# A minibinder against the Bro-N domain of 019R

The starting design was a 94-residue minibinder that laid its third and fourth helices against the Bro-N domain of putative Bro-N domain-containing protein 019R, from Invertebrate iridescent virus 3. All structures and binding effects here were inferred by computation, not observed.

The target: LINLKQSREYTTVTIDGQNHHIKLAGTMDDPYFCGKDVCSILRYKDVKQALQNKVKPKNKKMLSVLVKQDHNAVGVQTTSTRLGSNSPLTYNEGKAIYINEPGLYALIMHSNAPFAEEFQDLVYEQILPSIRKYG

The starting binder: MPRFAERLRAARDEYRRRVASGSGTARGLRIADALIALGERRGYLRDEPRSPRERRARRFFRVLEYVLSTPDSPGYAEDAFEEVADFFAFLERQ

The predicted pose of the binder on its target:
């Protein structure tokens, strides 16, 4: 199960000799991936346009929405104050678009990046299995 | 060693068995069957894609293969099939 603290957790992949982090949110059964991180790996030049044009609305959500919807997981609703827990979810962090598995497939399928096939292999062989194991 | 087309059809046959046992959906199977037929008709299931268009199409069929083969992702099976179908509808218009 992934909560707010876990929504800032990430998986690390190495593609073309470079390490990349993909921030995670959601749950084991419905994982979400930071759209910006995925687009960076796939070398989309305009992240906002790619997420708008390639990913259906049902397959993307703002991080702030995902945090509010995850009521059945181990809840980490940090009402951040000067007296609260770790750093709060900033306004900009809350607006970040996260995509689910079909959204991830859509970005991979539309990508012209030379590493798209390598990333696809990592997703199926490492990333998704690893997320399901953590459950 | 199995050719990609054979691997994909084997995944579809496995999914058909899951539909019969109640863990897949008839709609998903119909979509998968239609996509495989399209891929065979258009030559998208070659082991060695002959163009950038075919290479991109192969990535879609690898999504299809993964979803058909993975019993633990039932919540996204039809959504994934729809993404593949939508992309092929787009390619057909090109």
């Amino acid at each position: 199960l992934i909560n707010l603290k876990q929504s800032r957790e990430y998986t690390t992949v190495t593609i073309d000799g470079q390490n990349h982090h993909i921030k995670l949110a959601g749950t084991m059964d419905d994982p979400y991936f930071c759209g910006k991180d995925v687009c960076s790996i796939l070398r989309y030049k305009d992240v906002k346009q790619a997420l708008q044009n390639k990913v259906k609305p049902k397959n993307k959500k703002m991080l702030s929405v995902l945090v509010k919807q995850d009521h059945n997981a181990v809840g980490v609703q940090t009402t951040s104050t000067r007296l609260g827990s770790n750093s709060p979810l900033t306004y900009n962090e809350g607006k970040a678009i996260y995509i689910n598995e079909p959204g991830l497939y859509a970005l991979i399928m539309h990508s012209n990046a030379p590493f798209a096939e390598e990333f696809q292999d990592l997703v199926y062989e490492q990333i998704l299995p690893s997320i399901r194991k953590y459950g | 060693m199995p050719r990609f087309a054979e691997r994909l059809r084997a995944a579809r046959d496995e999914y058909r068995r899951r539909v019969a046992s109640g863990s897949g959906t008839a709609r998903g199977l119909r979509i998968a069957d239609a996509l495989i037929a399209l891929g065979e008709r258009r030559g998208y299931l070659r082991d060695e894609p002959r163009s950038p268009r075919e290479r991109r199409a192969r990535r879609f069929f690898r999504v299809l293969e993964y979803v058909l083969s993975t019993p633990d992702s039932p919540g996204y099976a039809e959504d994934a099939f729809e993404e593949v179908a939508d992309f092929f509808a787009f390619l057909e218009r090109q």

On helix 3, the binder's F60, V63, Y66 and V67 covered a hydrophobic patch formed by the target's Y105, M109, Y124 and L128, while nearby arginines paired with target E117 and D121. On helix 4, the binder's D79, E82, E83 and D86 met target K56 and K58. Each round edited the best binder so far, which we'll call the parent.

## Helix 3 and the loop beyond it

Round 1, F60Y+D72T, left the modelled likelihood of binding about the same. The tyrosine kept phenylalanine's contact with target M109 and added a hydrogen bond to its backbone. In the loop, D72 had grazed target R132, whereas T72 found no steady partner. Losses elsewhere, including binder E82's salt bridge to target K58, may have offset the new bond. The parent stayed.

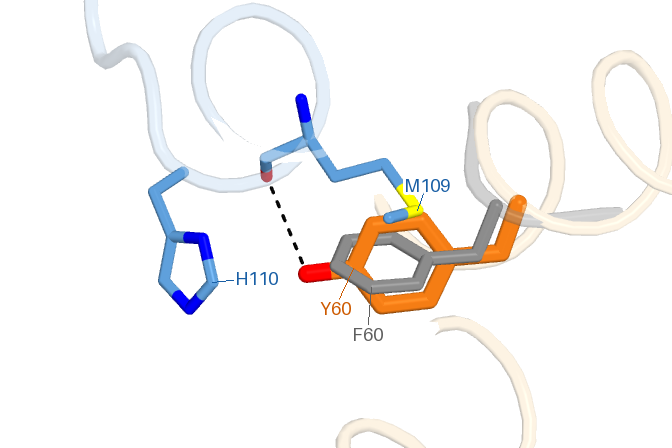
F60Y beside target M109 and H110, with the old side chain gray, the new one orange and target residues blue. Throughout, dashed lines are the polar contacts of just the one model drawn; some don't hold up in repeat predictions, and the text doesn't count them.

Round 2 tried R56N+F60Y, and the model again saw no real difference, so neither edit was kept. In the parent, R56 had brushed the target from M109 to N112, and F60 had rested on M109. The variant could not be placed reliably, leaving no contacts to interpret.

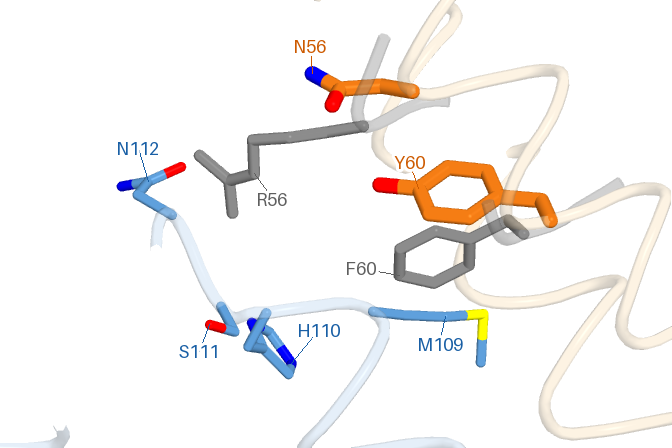
R56N+F60Y, shown with target M109, H110, S111 and N112.

## Polar and aromatic contacts along both helices

With Y76R in round 3, the design was slightly more likely to bind, by the model, and became the parent. This helix 4 tyrosine had hydrogen-bonded to target D30 and lain against N100, E101 and P102. Arginine instead bonded to the backbone of target D29, and binder F90 gained contact with target H110. A positive charge plausibly suited this acidic corner, though target R132 was close enough to repel it.

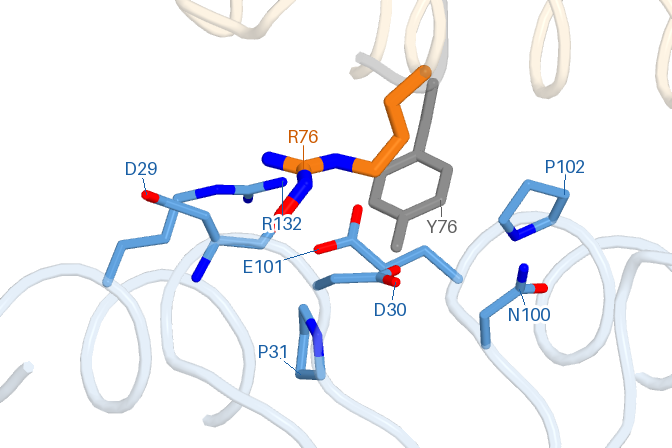
Y76R among target D29, D30, E101, P102 and R132.

Round 4's Y66D made binding far less likely in the model and was dropped. On helix 3, the tyrosine had nestled against target Y124 and L128 and hydrogen-bonded to R132. With aspartate, no dependable arrangement of the complex emerged. Presumably a short, charged side chain could not replace a ring on that hydrophobic surface.

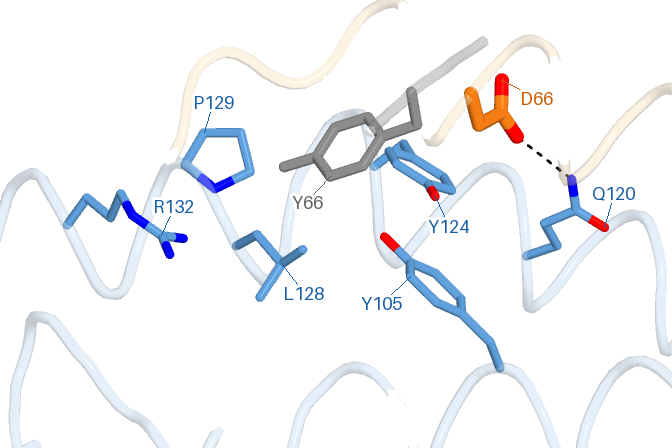
Y66D, with target Y105, Y124, L128 and R132.

In round 5, R76I was slightly less likely to bind, by the model, so arginine stayed. Isoleucine gave up the bond to target D29 and only skimmed D29, E101 and P102. Helix 3 picked up contacts elsewhere, but a nonpolar side chain may have been a poor match for these acids.

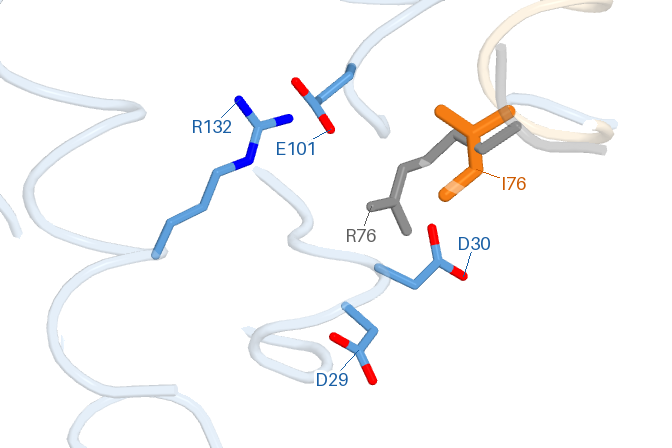
R76I near target D29, D30, E101 and R132.

Round 6 brought R62T, which hardly moved the predicted chance of binding and was not kept. This helix 3 position traded a salt bridge with target D121 for a hydrogen bond to Q120, while binder R76 gained a salt bridge with target E101. The exchanges may have roughly cancelled.

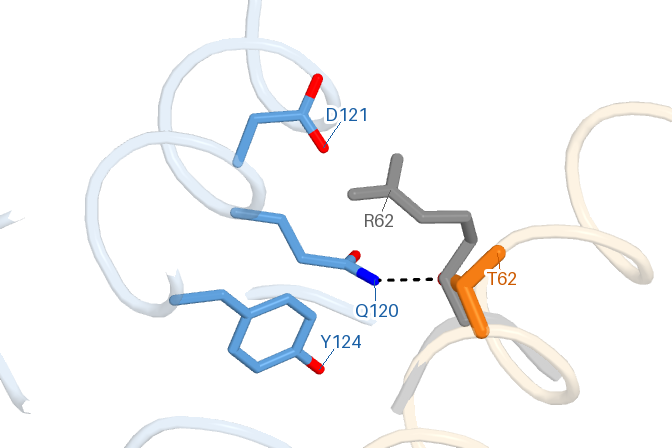
R62T facing target Q120, D121 and Y124.

For R76T, in round 7, the model judged binding about as likely as before, and the parent held. Threonine lost the bond to target D29, making only glancing contact with D29 and E101. However, binder S73 now hydrogen-bonded to D29, perhaps covering for the missing arginine.

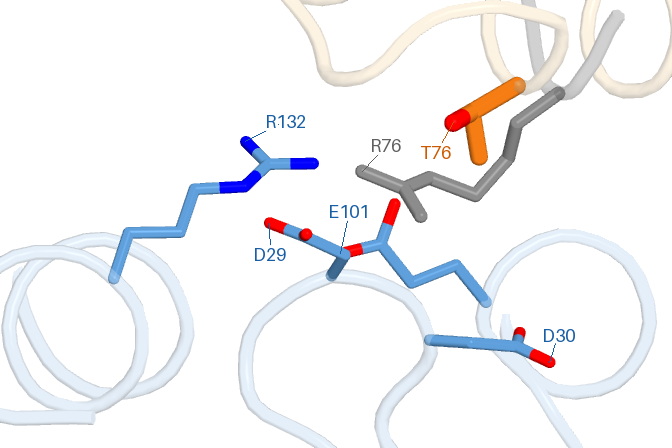
R76T alongside target D29, D30, E101 and R132.

## The M109–H110 patch of the target and the binder's loop

Round 8 combined F60Y+F90R, with essentially no change in the modelled likelihood of binding, and neither edit went forward. Tyrosine lay on target M109 as phenylalanine had. Near the end of helix 4, R90 scarcely reached target H110, where F90 had packed. Binder R56 gained a bond to the backbone of target M109, but D79 and E82 lost their salt bridges to target K58.

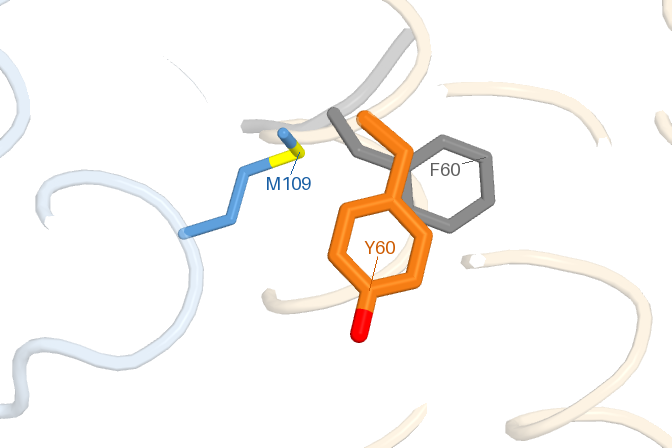
F60Y against target M109.

Round 9 combined F60V+T70W, and this design was far more likely to bind, by the model. It became the parent. Valine kept the contact with target M109 using a smaller side chain, and neighbouring binder R59 gained a hydrogen bond to that methionine's backbone. In the loop, T70 had only grazed target R132, whereas tryptophan lay across E101 and Y105. Either a better fit at 60 or more buried surface at 70 could have helped; this round alone could not separate them.

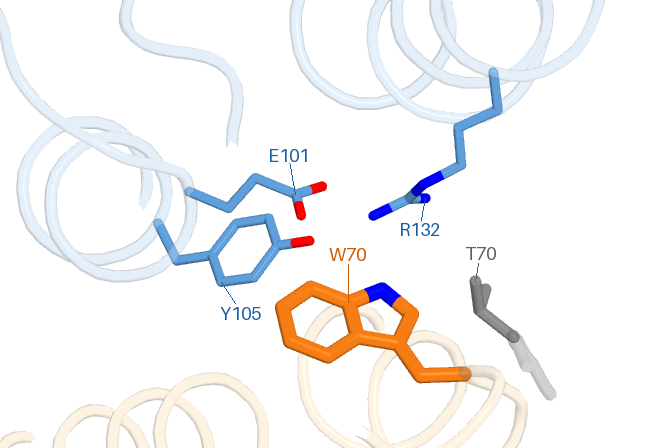
T70W with target E101, Y105 and R132.

The predicted chance of binding held level under F87A+F90R in round 10, leaving the parent in place. On helix 4, F87 had covered target M109 and H110, while alanine reached only M109. R90 kept phenylalanine's contact with H110 but brought its positive charge near target K54. In this combination, at least, both rings appeared dispensable.

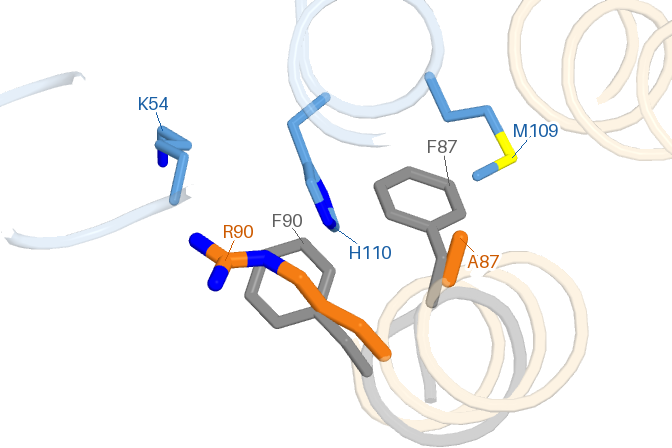
F87A+F90R opposite target K54, M109 and H110.

Round 11, W70T+F90R, made binding more likely in the model, and both edits carried forward. The restored threonine gave up tryptophan's packing on target E101 and Y105, again just brushing R132. At 90, a hydrogen bond to target H110 replaced the ring's packing. So tryptophan was not needed here. This design also differed from round 8's only in having valine rather than tyrosine at 60, and it fared much better, which pointed to valine as the better fit against target M109.

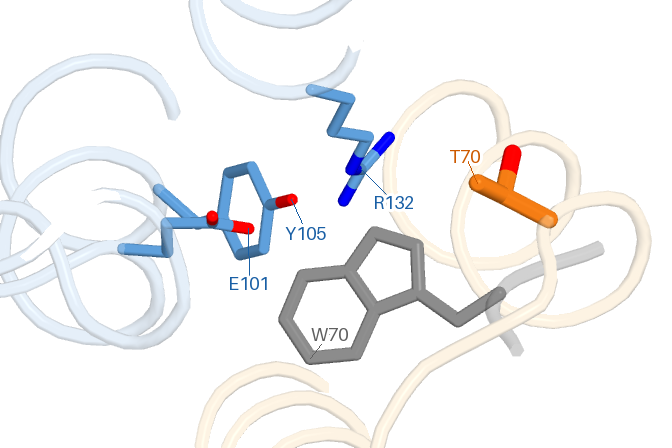
W70T near target E101, Y105 and R132.

In round 12, D72T alone gave a new parent, slightly more likely to bind by the model. The loop aspartate had sat near target E101, acid against acid, while threonine touched E101 and R132 only lightly. Relief of repulsion was the likely reason. That clash was not seen in the starting design, where the same edit, paired with F60Y, had made no difference.

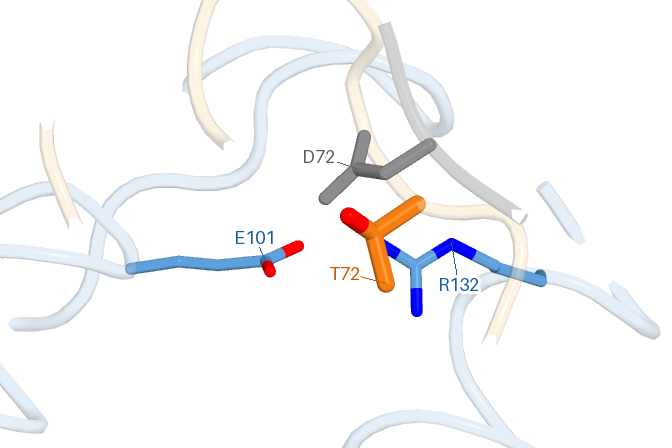
D72T beside target E101 and R132.

## Helix 4 and the target's lysines

After F87Q+R90H in round 13, the model found binding far less likely, and the pair was discarded. Glutamine still touched target M109 but swapped the ring's packing on H110 for a hydrogen bond. Histidine removed R90's charge from beside target K54, yet held no steady contact. Binder R56 and R59 also lost hydrogen bonds, to target S111, N112 and I108. A polar group against methionine may have been costlier than the nonpolar alanine of round 10, but neither edit was tested alone.

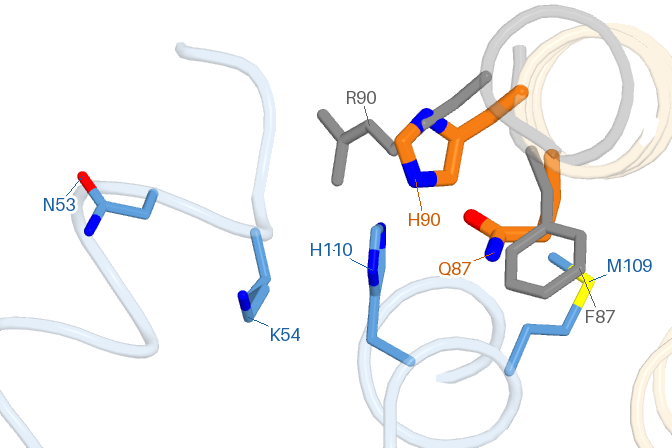
F87Q+R90H with target N53, K54, M109 and H110.

Round 14's R76T+E83D was less likely to bind, by the model, and the parent stood. R76 had by now formed a salt bridge with target D30; threonine retained only the contact with P102. The shorter D83 kept its salt bridge to target K56 but lost glutamate's packing on K56 and P102 and its hydrogen bond to target N59. Since R76T had been neutral earlier, lost reach at 83 was a reasonable suspect, although that earlier parent lacked the D30 bridge.

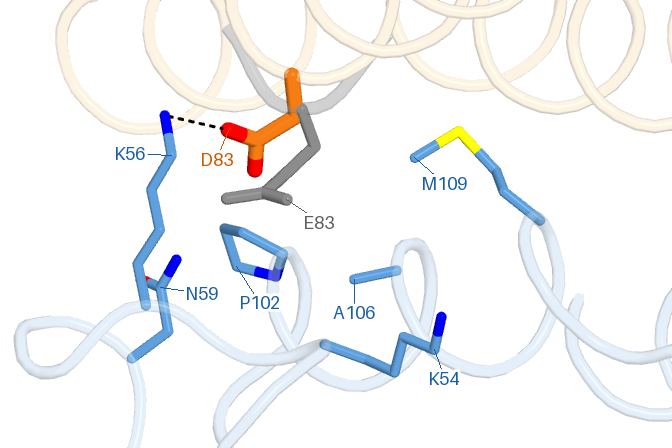
E83D among target K56, N59, P102 and A106.

## What this target wants

The best design overall came from round 12 and carried F60V+D72T+Y76R+F90R relative to the start. By the model, it was far more likely to bind than the starting binder, and its interface was predicted with confidence.

Its sequence: MPRFAERLRAARDEYRRRVASGSGTARGLRIADALIALGERRGYLRDEPRSPRERRARRVFRVLEYVLSTPTSPGRAEDAFEEVADFFARLERQ

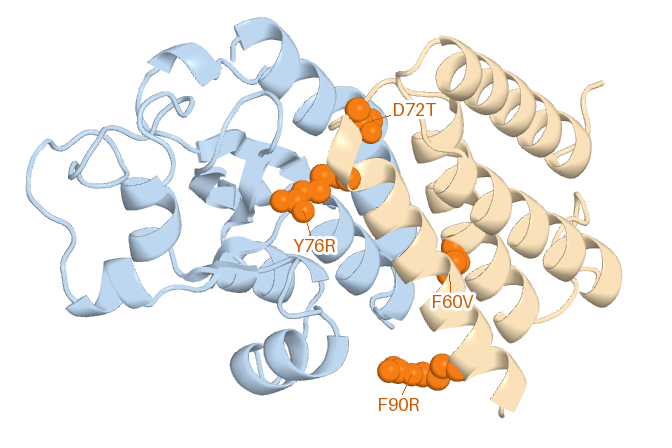
The final complex, with the target pale blue, the binder pale orange and side chains that differ from the start as orange spheres.

The predictions favored a hydrophobic centre, with binder V60, V63, V67 and A80 over target Y105 and M109, and an aromatic Y66 against target Y124 and L128. Valine suited position 60 better than tyrosine. At 87, phenylalanine covered target M109 and H110, though alanine was tolerated alongside R90.

Around that centre, they favored complementary polar groups: binder R56 and R59 bonding to the target backbone near S111, R76 by target D30, and acids at 79, 82, 83 and 86 facing target K56 and K58, probably with glutamate's full length at 83. Small, neutral threonines served at loop positions 70 and 72, while position 62 accepted arginine or threonine.

They argued most clearly against aspartate at 66 and the pairing of Q87 with H90, then against T76 with D83, and mildly against isoleucine at 76 or an acid at 72 beside target E101.